# Side-chain choices for a minibinder against an AbiTii domain protein

How does a small helical protein cover an oily patch that is bordered by charges? The target, an AbiTii domain-containing protein from Rhodospirillales, presents a cluster of flexible methionines among acidic side chains, beside a loop with exposed backbone groups. A binder must meet all three kinds of chemistry at once.

Target sequence: MTEPDFDPADSDRPASDPPVTDGMAPDELADFHAWRQRVVGTNISDKTLLATDYLNHFNEIVMLIEMIPDMPDMLEECLIWQPKSYQEHFRDSGFSDKDLAIEAYGHVPAKFKRPFEDTIAQAHQVVRHTLERVSVDIKDGAGEKLRVDCQTSVAMIHRIIQVANGIIHGTAHVMEQGEIDLYLSAD

Starting binder, 86 residues: PSEAEVMLNVFERYLRAVDNLERVANLAIYFYKQMKDDFPEDAEEVKRRAVERAREIEPRYAEVLRKVFEAPDMDNYGEVIRKYLR

This is the structural model for those sequences.
């Protein structure tokens, strides 16, 4: 049987841990299992129906922030960057399973979708805060502070992205909002 | 370090972390488009490194990725990959 992370269930009747489907109505369960089969062999997780390719839209902004300490003009490119919804990202992408990913999103159980969307919102919040802080650092000519702020922000964003990745694969430990709030209040 | 060197170093770091052809393509196309107007030789280096990374993942991926870069619209990389991996 599969490893019992996030208390997922085994396949059928016997279970060693509470099933990932615990609390789902029978028709919800049937729909979820049908969709799980539809995504087998694709780049969409058959554990949650979420696709990790969505996380790539953060890579763009993170890579730009990494460049800022050596290339401060990259802030202009950061300010053009816009967060994308799940559907916007896939619609704009070259990802081969993009249409299936968009359709499957509507069938993601709330127990995965809600913490996923919360985690994405946290990442967007950290990006916005970072750009505000970095803009001040550049205006003030504070090169050492700029470098530290960019490095720290990149690390936090990567950590949030790893949480989102874990949610997609059904193994996530979500970050507590207090942990995010502490980071955002630091100078 | 020069601006092109900074960009290539960031590209290389992320390239080492990706493990499938579509992600290699996506990453390389982003950097190519960012660099092609101001740093055309370094933009070509992005393509070369991406092809090498693709080959490391699976030898036949190198030629498929070259087809992606030769396509009139690189943003359709998923269609090109699907076409040539059959």
């Amino acid at each position: 049987m599969t490893e019992p992370d996030f208390d997922p269930a085994d396949s059928d009747r016997p279970a060693s841990d509470p099933p990932v489907t615990d609390g789902m109505a029978p028709d919800e369960l049937a729909d979820f299992h049908a969709w799980r089969q539809r995504v087998v062999g694709t780049n969409i997780s058959d554990k949650t129906l979420l696709a990790t390719d969505y996380l790539n839209h953060f890579n763009e902004i993170v890579m730009l922030i990494e460049m800022i300490p050596d290339m401060p003009d990259m802030l202009e490119e950061c300010l053009i960057w816009q967060p994308k919804s799940y559907q916007e990202h896939f619609r704009d992408s070259g990802f081969s399973d993009k249409d299936l990913a968009i359709e499957a999103y509507g069938h993601v159980p709330a127990k995965f979708k809600r913490p996923f969307e919360d985690t994405i919102a946290q990442a967007h919040q950290v990006v916005r805060h970072t750009l505000e802080r970095v803009s001040v650092d550049i205006k003030d000519g504070a090169g050492e502070k700029l470098r530290v702020d960019c490095q720290t922000s990149v690390a936090m964003i990567h950590r949030i992205i790893q949480v989102a990745n874990g949610i997609i694969h059904g193994t996530a430990h979500v970050m507590e909002q207090g942990e995010i709030d502490l980071y955002l209040s630091a100078d | 370090p020069s601006e092109a060197e900074v960009m290539l170093n960031v590209f290389e770091r992320y390239l080492r972390a990706v493990d499938n052809l579509e992600r290699v393509a996506n990453l390389a196309i982003y950097f190519y488009k960012q660099m092609k107007d101001d740093f055309p030789e370094d933009a070509e280096e992005v393509k070369r490194r991406a092809v090498e990374r693709a080959r490391e993942i699976e030898p036949r991926y190198a030629e498929v990725l070259r087809k992606v870069f030769e396509a009139p619209d690189m943003d359709n990389y998923g269609e090109v990959i699907r076409k040539y991996l059959r």

Every structure and binding outcome here comes from computation, and none is measured.

Binder helix 1 initially lies along target M63, M67 and M71, helix 2 reaches from those methionines toward the target loop at G94 to S96, and helix 5 meets that loop. Each mutant is made from the running best, initially the starting binder, and compared with it. Residues belong to the binder unless marked as the target's.

## E to L at position 3, R to P at position 23

Problem: What follows when leucine and proline replace two charged residues?

Solution: Computed binding goes down sharply, and no reliable pose emerges. Originally E3 rests on target M71 and R23 hydrogen-bonds to target N56. Proline lacks a backbone NH and may disrupt helix 2, although the two swaps cannot be judged separately.

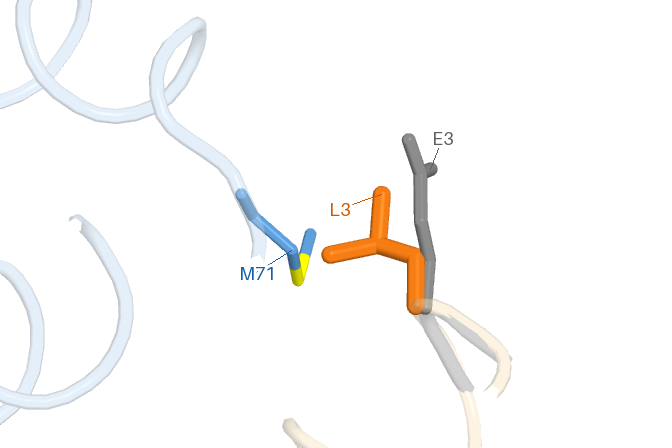
E to L at position 3, overlaid on the starting pose near target M71, with the old side chain gray, the new one orange and the target blue. Here and below, any dashes link polar atoms that lie close in one sampled model; only those that persist from model to model count as bonds in the text.

## E to L at position 22

Problem: How does leucine compare with glutamate in helix 2?

Solution: Predicted affinity decreases greatly. E22 hydrogen-bonds to both the backbone and side chain of target S96, which leucine's side chain cannot do. Losing those bonds is a likely cause, though the mutant's placement is uncertain.

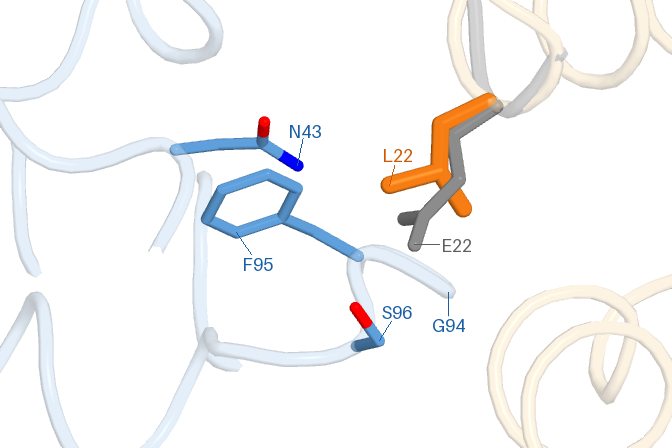
E to L at position 22, overlaid on the starting pose near target N43, G94, F95 and S96.

## Y to T at position 30, Y to A at position 77

Problem: What happens when two tyrosines shrink?

Solution: The modelled interface deteriorates severely, leaving no dependable pose. Y30 lies against target E60 and M63, and Y77 against target G94. Smaller side chains plausibly leave gaps at either site.

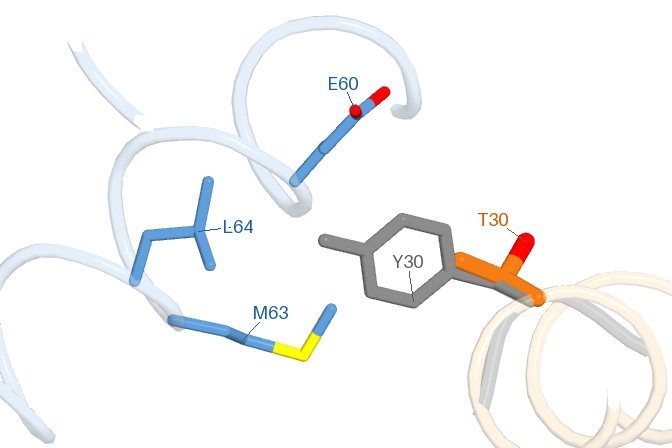
Y to T at position 30, overlaid on the starting pose near target E60, M63 and L64.

## E to N at position 22, Y to W at position 30, Y to S at position 77

Problem: How does a larger ring fare alongside two smaller polar residues?

Solution: The combination is predicted to destabilize the complex. It alters the partners of target S96, E60, M63 and G94. The decline is milder than with L22 alone, perhaps because asparagine can still hydrogen-bond, but there is no trustworthy pose to confirm this.

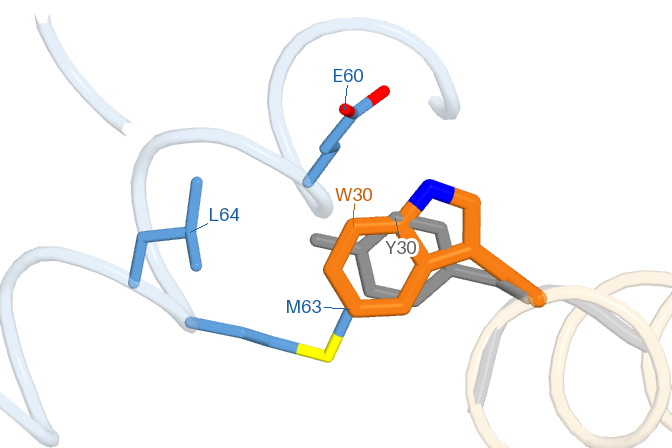
Y to W at position 30, overlaid on the starting pose near target E60, M63 and L64.

## N to Q at position 26, Y to V at position 77

Problem: What do a longer amide and a compact valine do together?

Solution: Computed binding goes down steeply, with the pose unresolved. N26 only grazes target N56, whereas Y77 sits on target G94. Removing the ring may cost loop packing, but glutamine could also contribute.

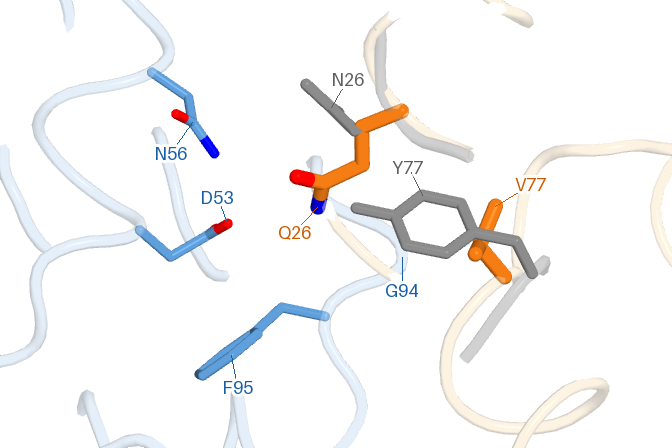
Y to V at position 77 and N to Q at position 26, overlaid on the starting pose near target D53, N56, G94 and F95.

## Y to N at position 14, R to E at position 23

Problem: What comes of removing a ring and reversing a charge?

Solution: Predicted affinity decreases sharply, and the binder cannot be placed reliably. Y14 contacts target M63 and hydrogen-bonds to target E66 and H158, a span probably too long for asparagine. Glutamate also replaces the partner of target N56, bringing negative charge toward an acidic surface.

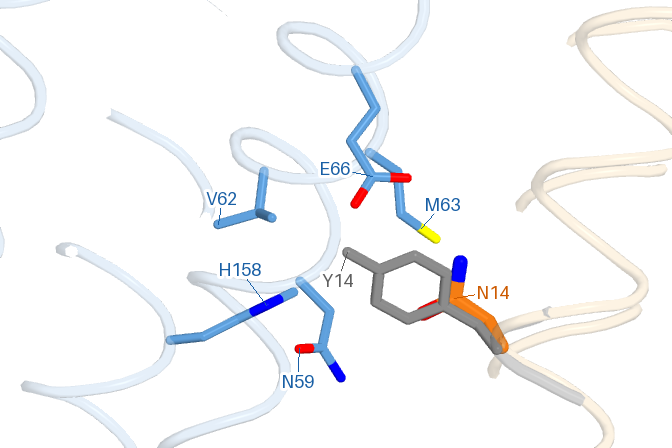
Y to N at position 14, overlaid on the starting pose near target M63, E66 and H158.

## M to V at position 7, Y to V at position 14, R to Y at position 82

Problem: How do two valines in helix 1 combine with a tyrosine in helix 5?

Solution: They are predicted to destabilize the complex greatly. M7 covers target M67 and M71, Y14 reaches target E66 and H158, and R82 bonds to the backbone of target S96. Short, branched valines may compromise both reach and helicity, but the mutant's contacts remain unknown.

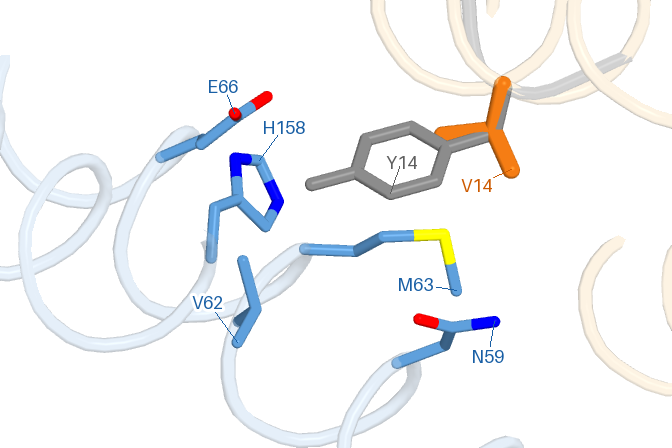
Y to V at position 14, overlaid on the starting pose near target M63, E66 and H158.

## Y to I at position 14, F to I at position 31, G to Y at position 78

Problem: What if two rings leave and another appears elsewhere?

Solution: The modelled interface deteriorates badly, with no convincing pose. Isoleucine cannot reproduce Y14's hydrogen bonds and may cover target M63 and M67 less well than F31. G78 makes a backbone hydrogen bond with target G94, a close approach that tyrosine could obstruct.

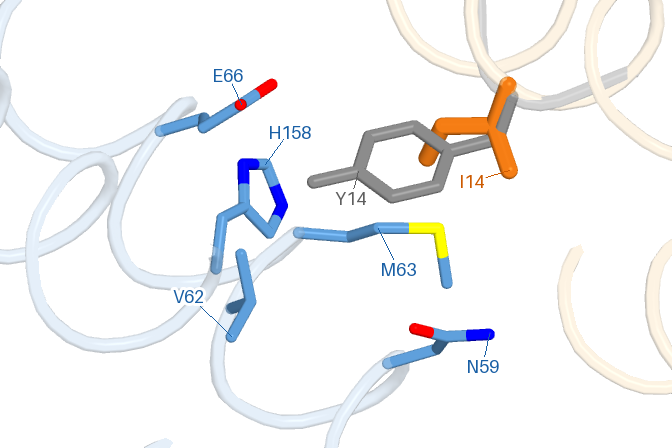
Y to I at position 14, overlaid on the starting pose near target M63, E66 and H158.

## R to Y at position 13, N to Q at position 26, Y to L at position 30

Problem: How does this mutant, with one less positive charge, compare?

Solution: Computed binding goes far down. Tyrosine cannot form R13's salt bridge with target E66, and leucine lacks the flat face Y30 offers target M63. With three swaps and no settled pose, the cause stays open.

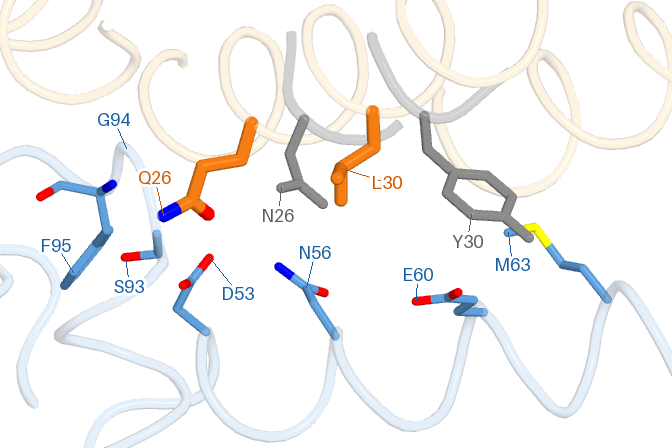
Y to L at position 30 and N to Q at position 26, overlaid on the starting pose near target N56, E60, M63 and F95.

## Y to H at position 30, G to L at position 78

Problem: What results from a smaller ring and a new side chain?

Solution: Predicted affinity decreases greatly, and the binding geometry is uncertain. Histidine may be too polar beside target M63, while leucine may crowd the backbone contact with target G94. The starting binder remains the running best.

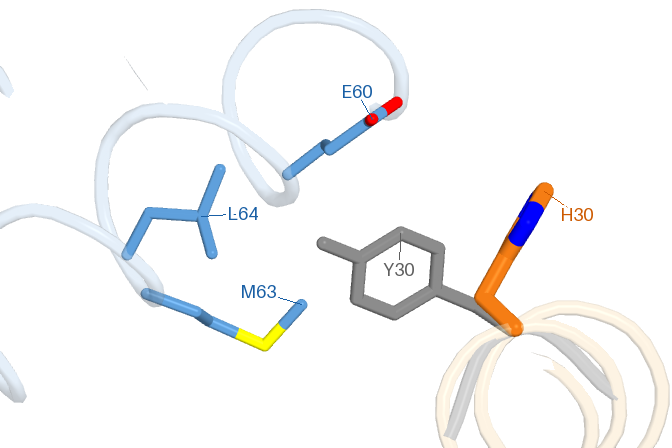
Y to H at position 30, overlaid on the starting pose near target E60, M63 and L64.

## Y to F at position 30

Problem: What does deleting one hydroxyl do?

Solution: The modelled interface improves greatly, and this mutant becomes the running best. F30 retains contact with target E60 and M63 and adds target L64. A nonpolar ring probably sits more comfortably here, with no hydroxyl to strip of water. The gain comes even though R23 loses its hydrogen bond to target N56.

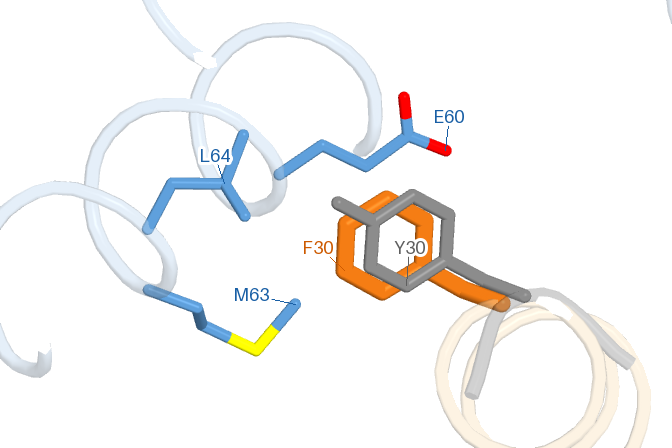
Y to F at position 30, with target E60, M63 and L64.

## E to A at position 3, R to N at position 23, R to K at position 82

Problem: With F30 in place, how do three smaller side chains fare?

Solution: Predicted affinity increases, and all three swaps carry forward. N23 hydrogen-bonds to target N56, where R23 had only been brushing target T52. A3 still touches target M71, and K82 keeps the bond to the backbone of target S96. The restored hydrogen bond may help, as may removing E3's charge, but neither is tested alone.

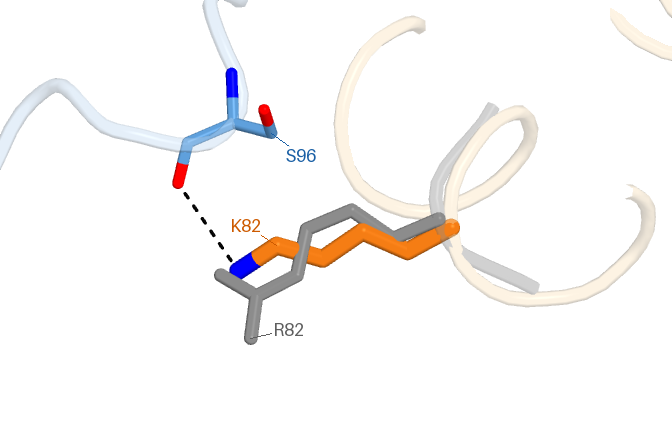
R to K at position 82, with target S96.

## E to G at position 22

Problem: What happens without this side chain?

Solution: The swap is predicted to destabilize the complex severely. E22 lies against target F95 and hydrogen-bonds to target S96, while G22 makes no lasting contact. Y77 also loses its contact with target F95, and K82 its bond to target S96, suggesting that E22 organizes the grip on this loop.

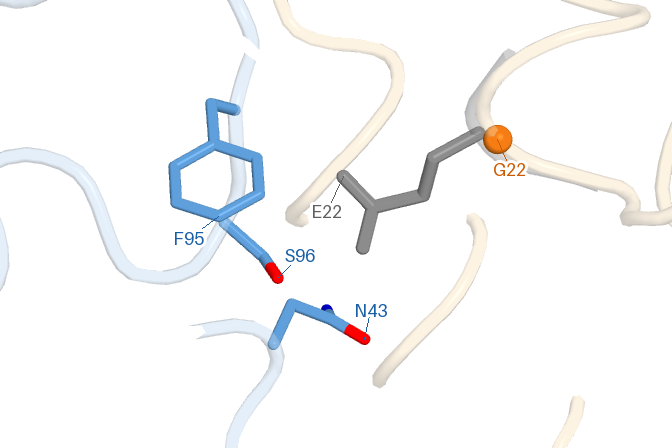
E to G at position 22, with target N43, F95 and S96.

## A to I at position 3

Problem: How does more hydrophobic bulk affect the start of helix 1?

Solution: Computed binding goes down, so A3 stays. Either residue touches target M71, but with isoleucine, V6 loses contact with target M67. The branched side chain may nudge the helix out of position.

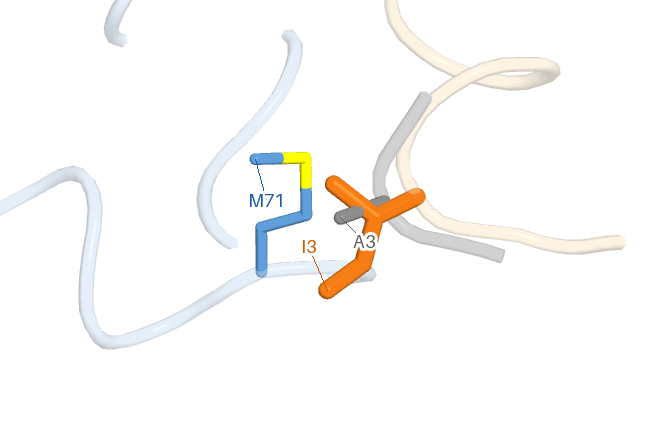
A to I at position 3, with target M71.

## E to Y at position 22, N to E at position 26, K to E at position 82

Problem: What follows from removing one glutamate and adding two?

Solution: The modelled interface deteriorates sharply. Y22 touches target F95 but lacks E22's bonds to target S96, and E26 puts negative charge beside target D53. E82 loses the backbone bond to target S96, while Y77 slips off target F95. Lost hydrogen bonds and repulsion could both contribute.

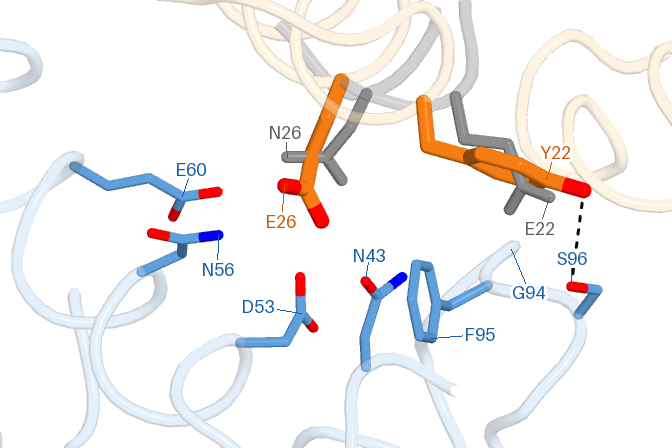
E to Y at position 22 and N to E at position 26, with target D53, N56, F95 and S96.

## F to W at position 31, Q to L at position 34

Problem: What do a broader ring and a leucine do in helix 2?

Solution: Together they are predicted to stabilize the complex, and both join the running best. W31 covers target M63 and M67, as F31 does. Q34 only skims target L64, M74 and E77, whereas L34 settles against target L64 and E77. The pair probably extends the hydrophobic contact surface.

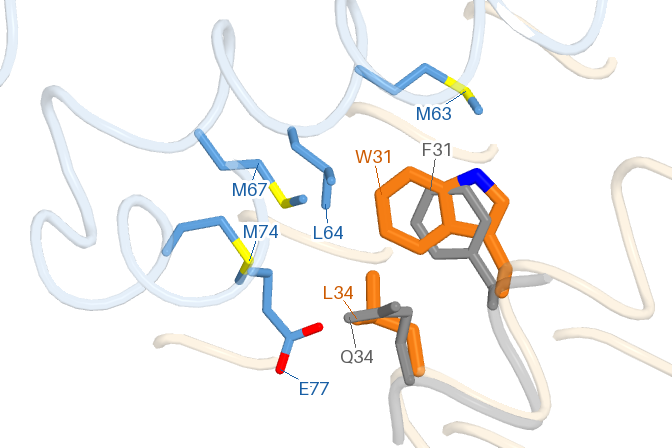
F to W at position 31 and Q to L at position 34, with target M63, L64, M67, M74 and E77.

## W to F at position 31, K to E at position 82

Problem: What if phenylalanine returns alongside a charge reversal?

Solution: Predicted affinity is essentially unchanged, and the running best stands. F31 still covers target M63 and M67, and L34 gains contact with target M67 as M7 loses it. E82 touches target S96 despite the nearby like charge of target D97. Unless these swaps offset each other, L34 likely explains more of the preceding gain than W31.

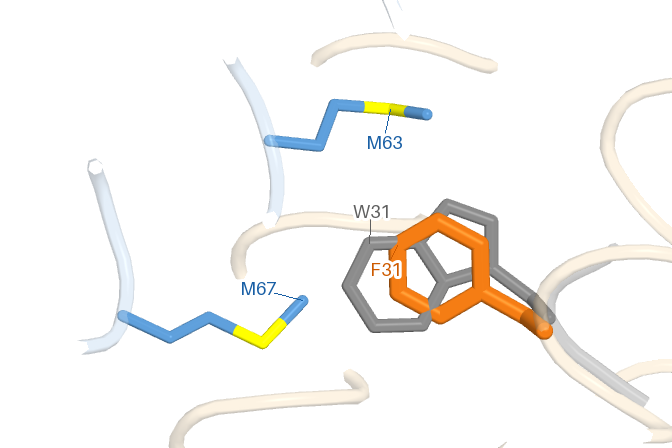
W to F at position 31, with target M63 and M67.

## What this target wants from a binder

The best design overall carries A3, N23, F30, W31, L34 and K82. Its interface is modelled with confidence, and its predicted affinity is far above that of the start.

Final sequence: PSAAEVMLNVFERYLRAVDNLENVANLAIFWYKLMKDDFPEDAEEVKRRAVERAREIEPRYAEVLRKVFEAPDMDNYGEVIKKYLR

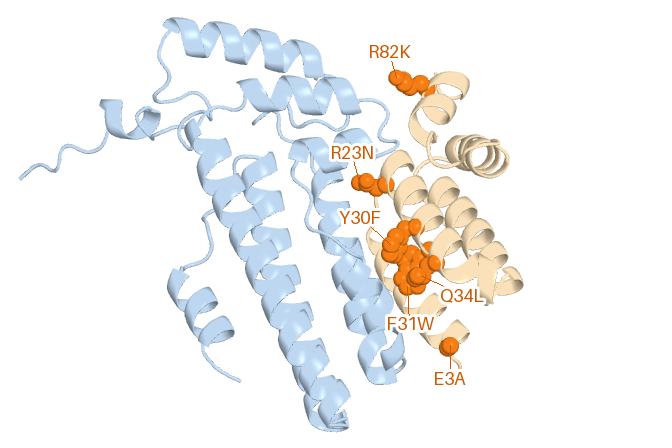
The final complex, with the target pale blue, the binder pale orange and side chains that differ from the start as orange spheres.

The predictions favor nonpolar cover for target M63, L64, M67 and M71, supplied by V6, M7, V10, L27, F30, L34 and either F or W at position 31. Single swaps support phenylalanine over tyrosine at position 30, and alanine over isoleucine at position 3.

Around that patch they favor matched polar partners, most clearly E22 for target S96. The best model also pairs N23 with target N56, R13 with target E66, and Y14 with target E66 and H158, while Y77 and G78 hold the target loop. Support for these comes only from combined swaps, and position 82 appears more tolerant.

The predictions argue against leucine or glycine at position 22. More tentatively, they disfavor losing the rings at positions 14, 30 and 77, adding bulk at 78, placing proline in helix 2, or setting an acid beside target D53.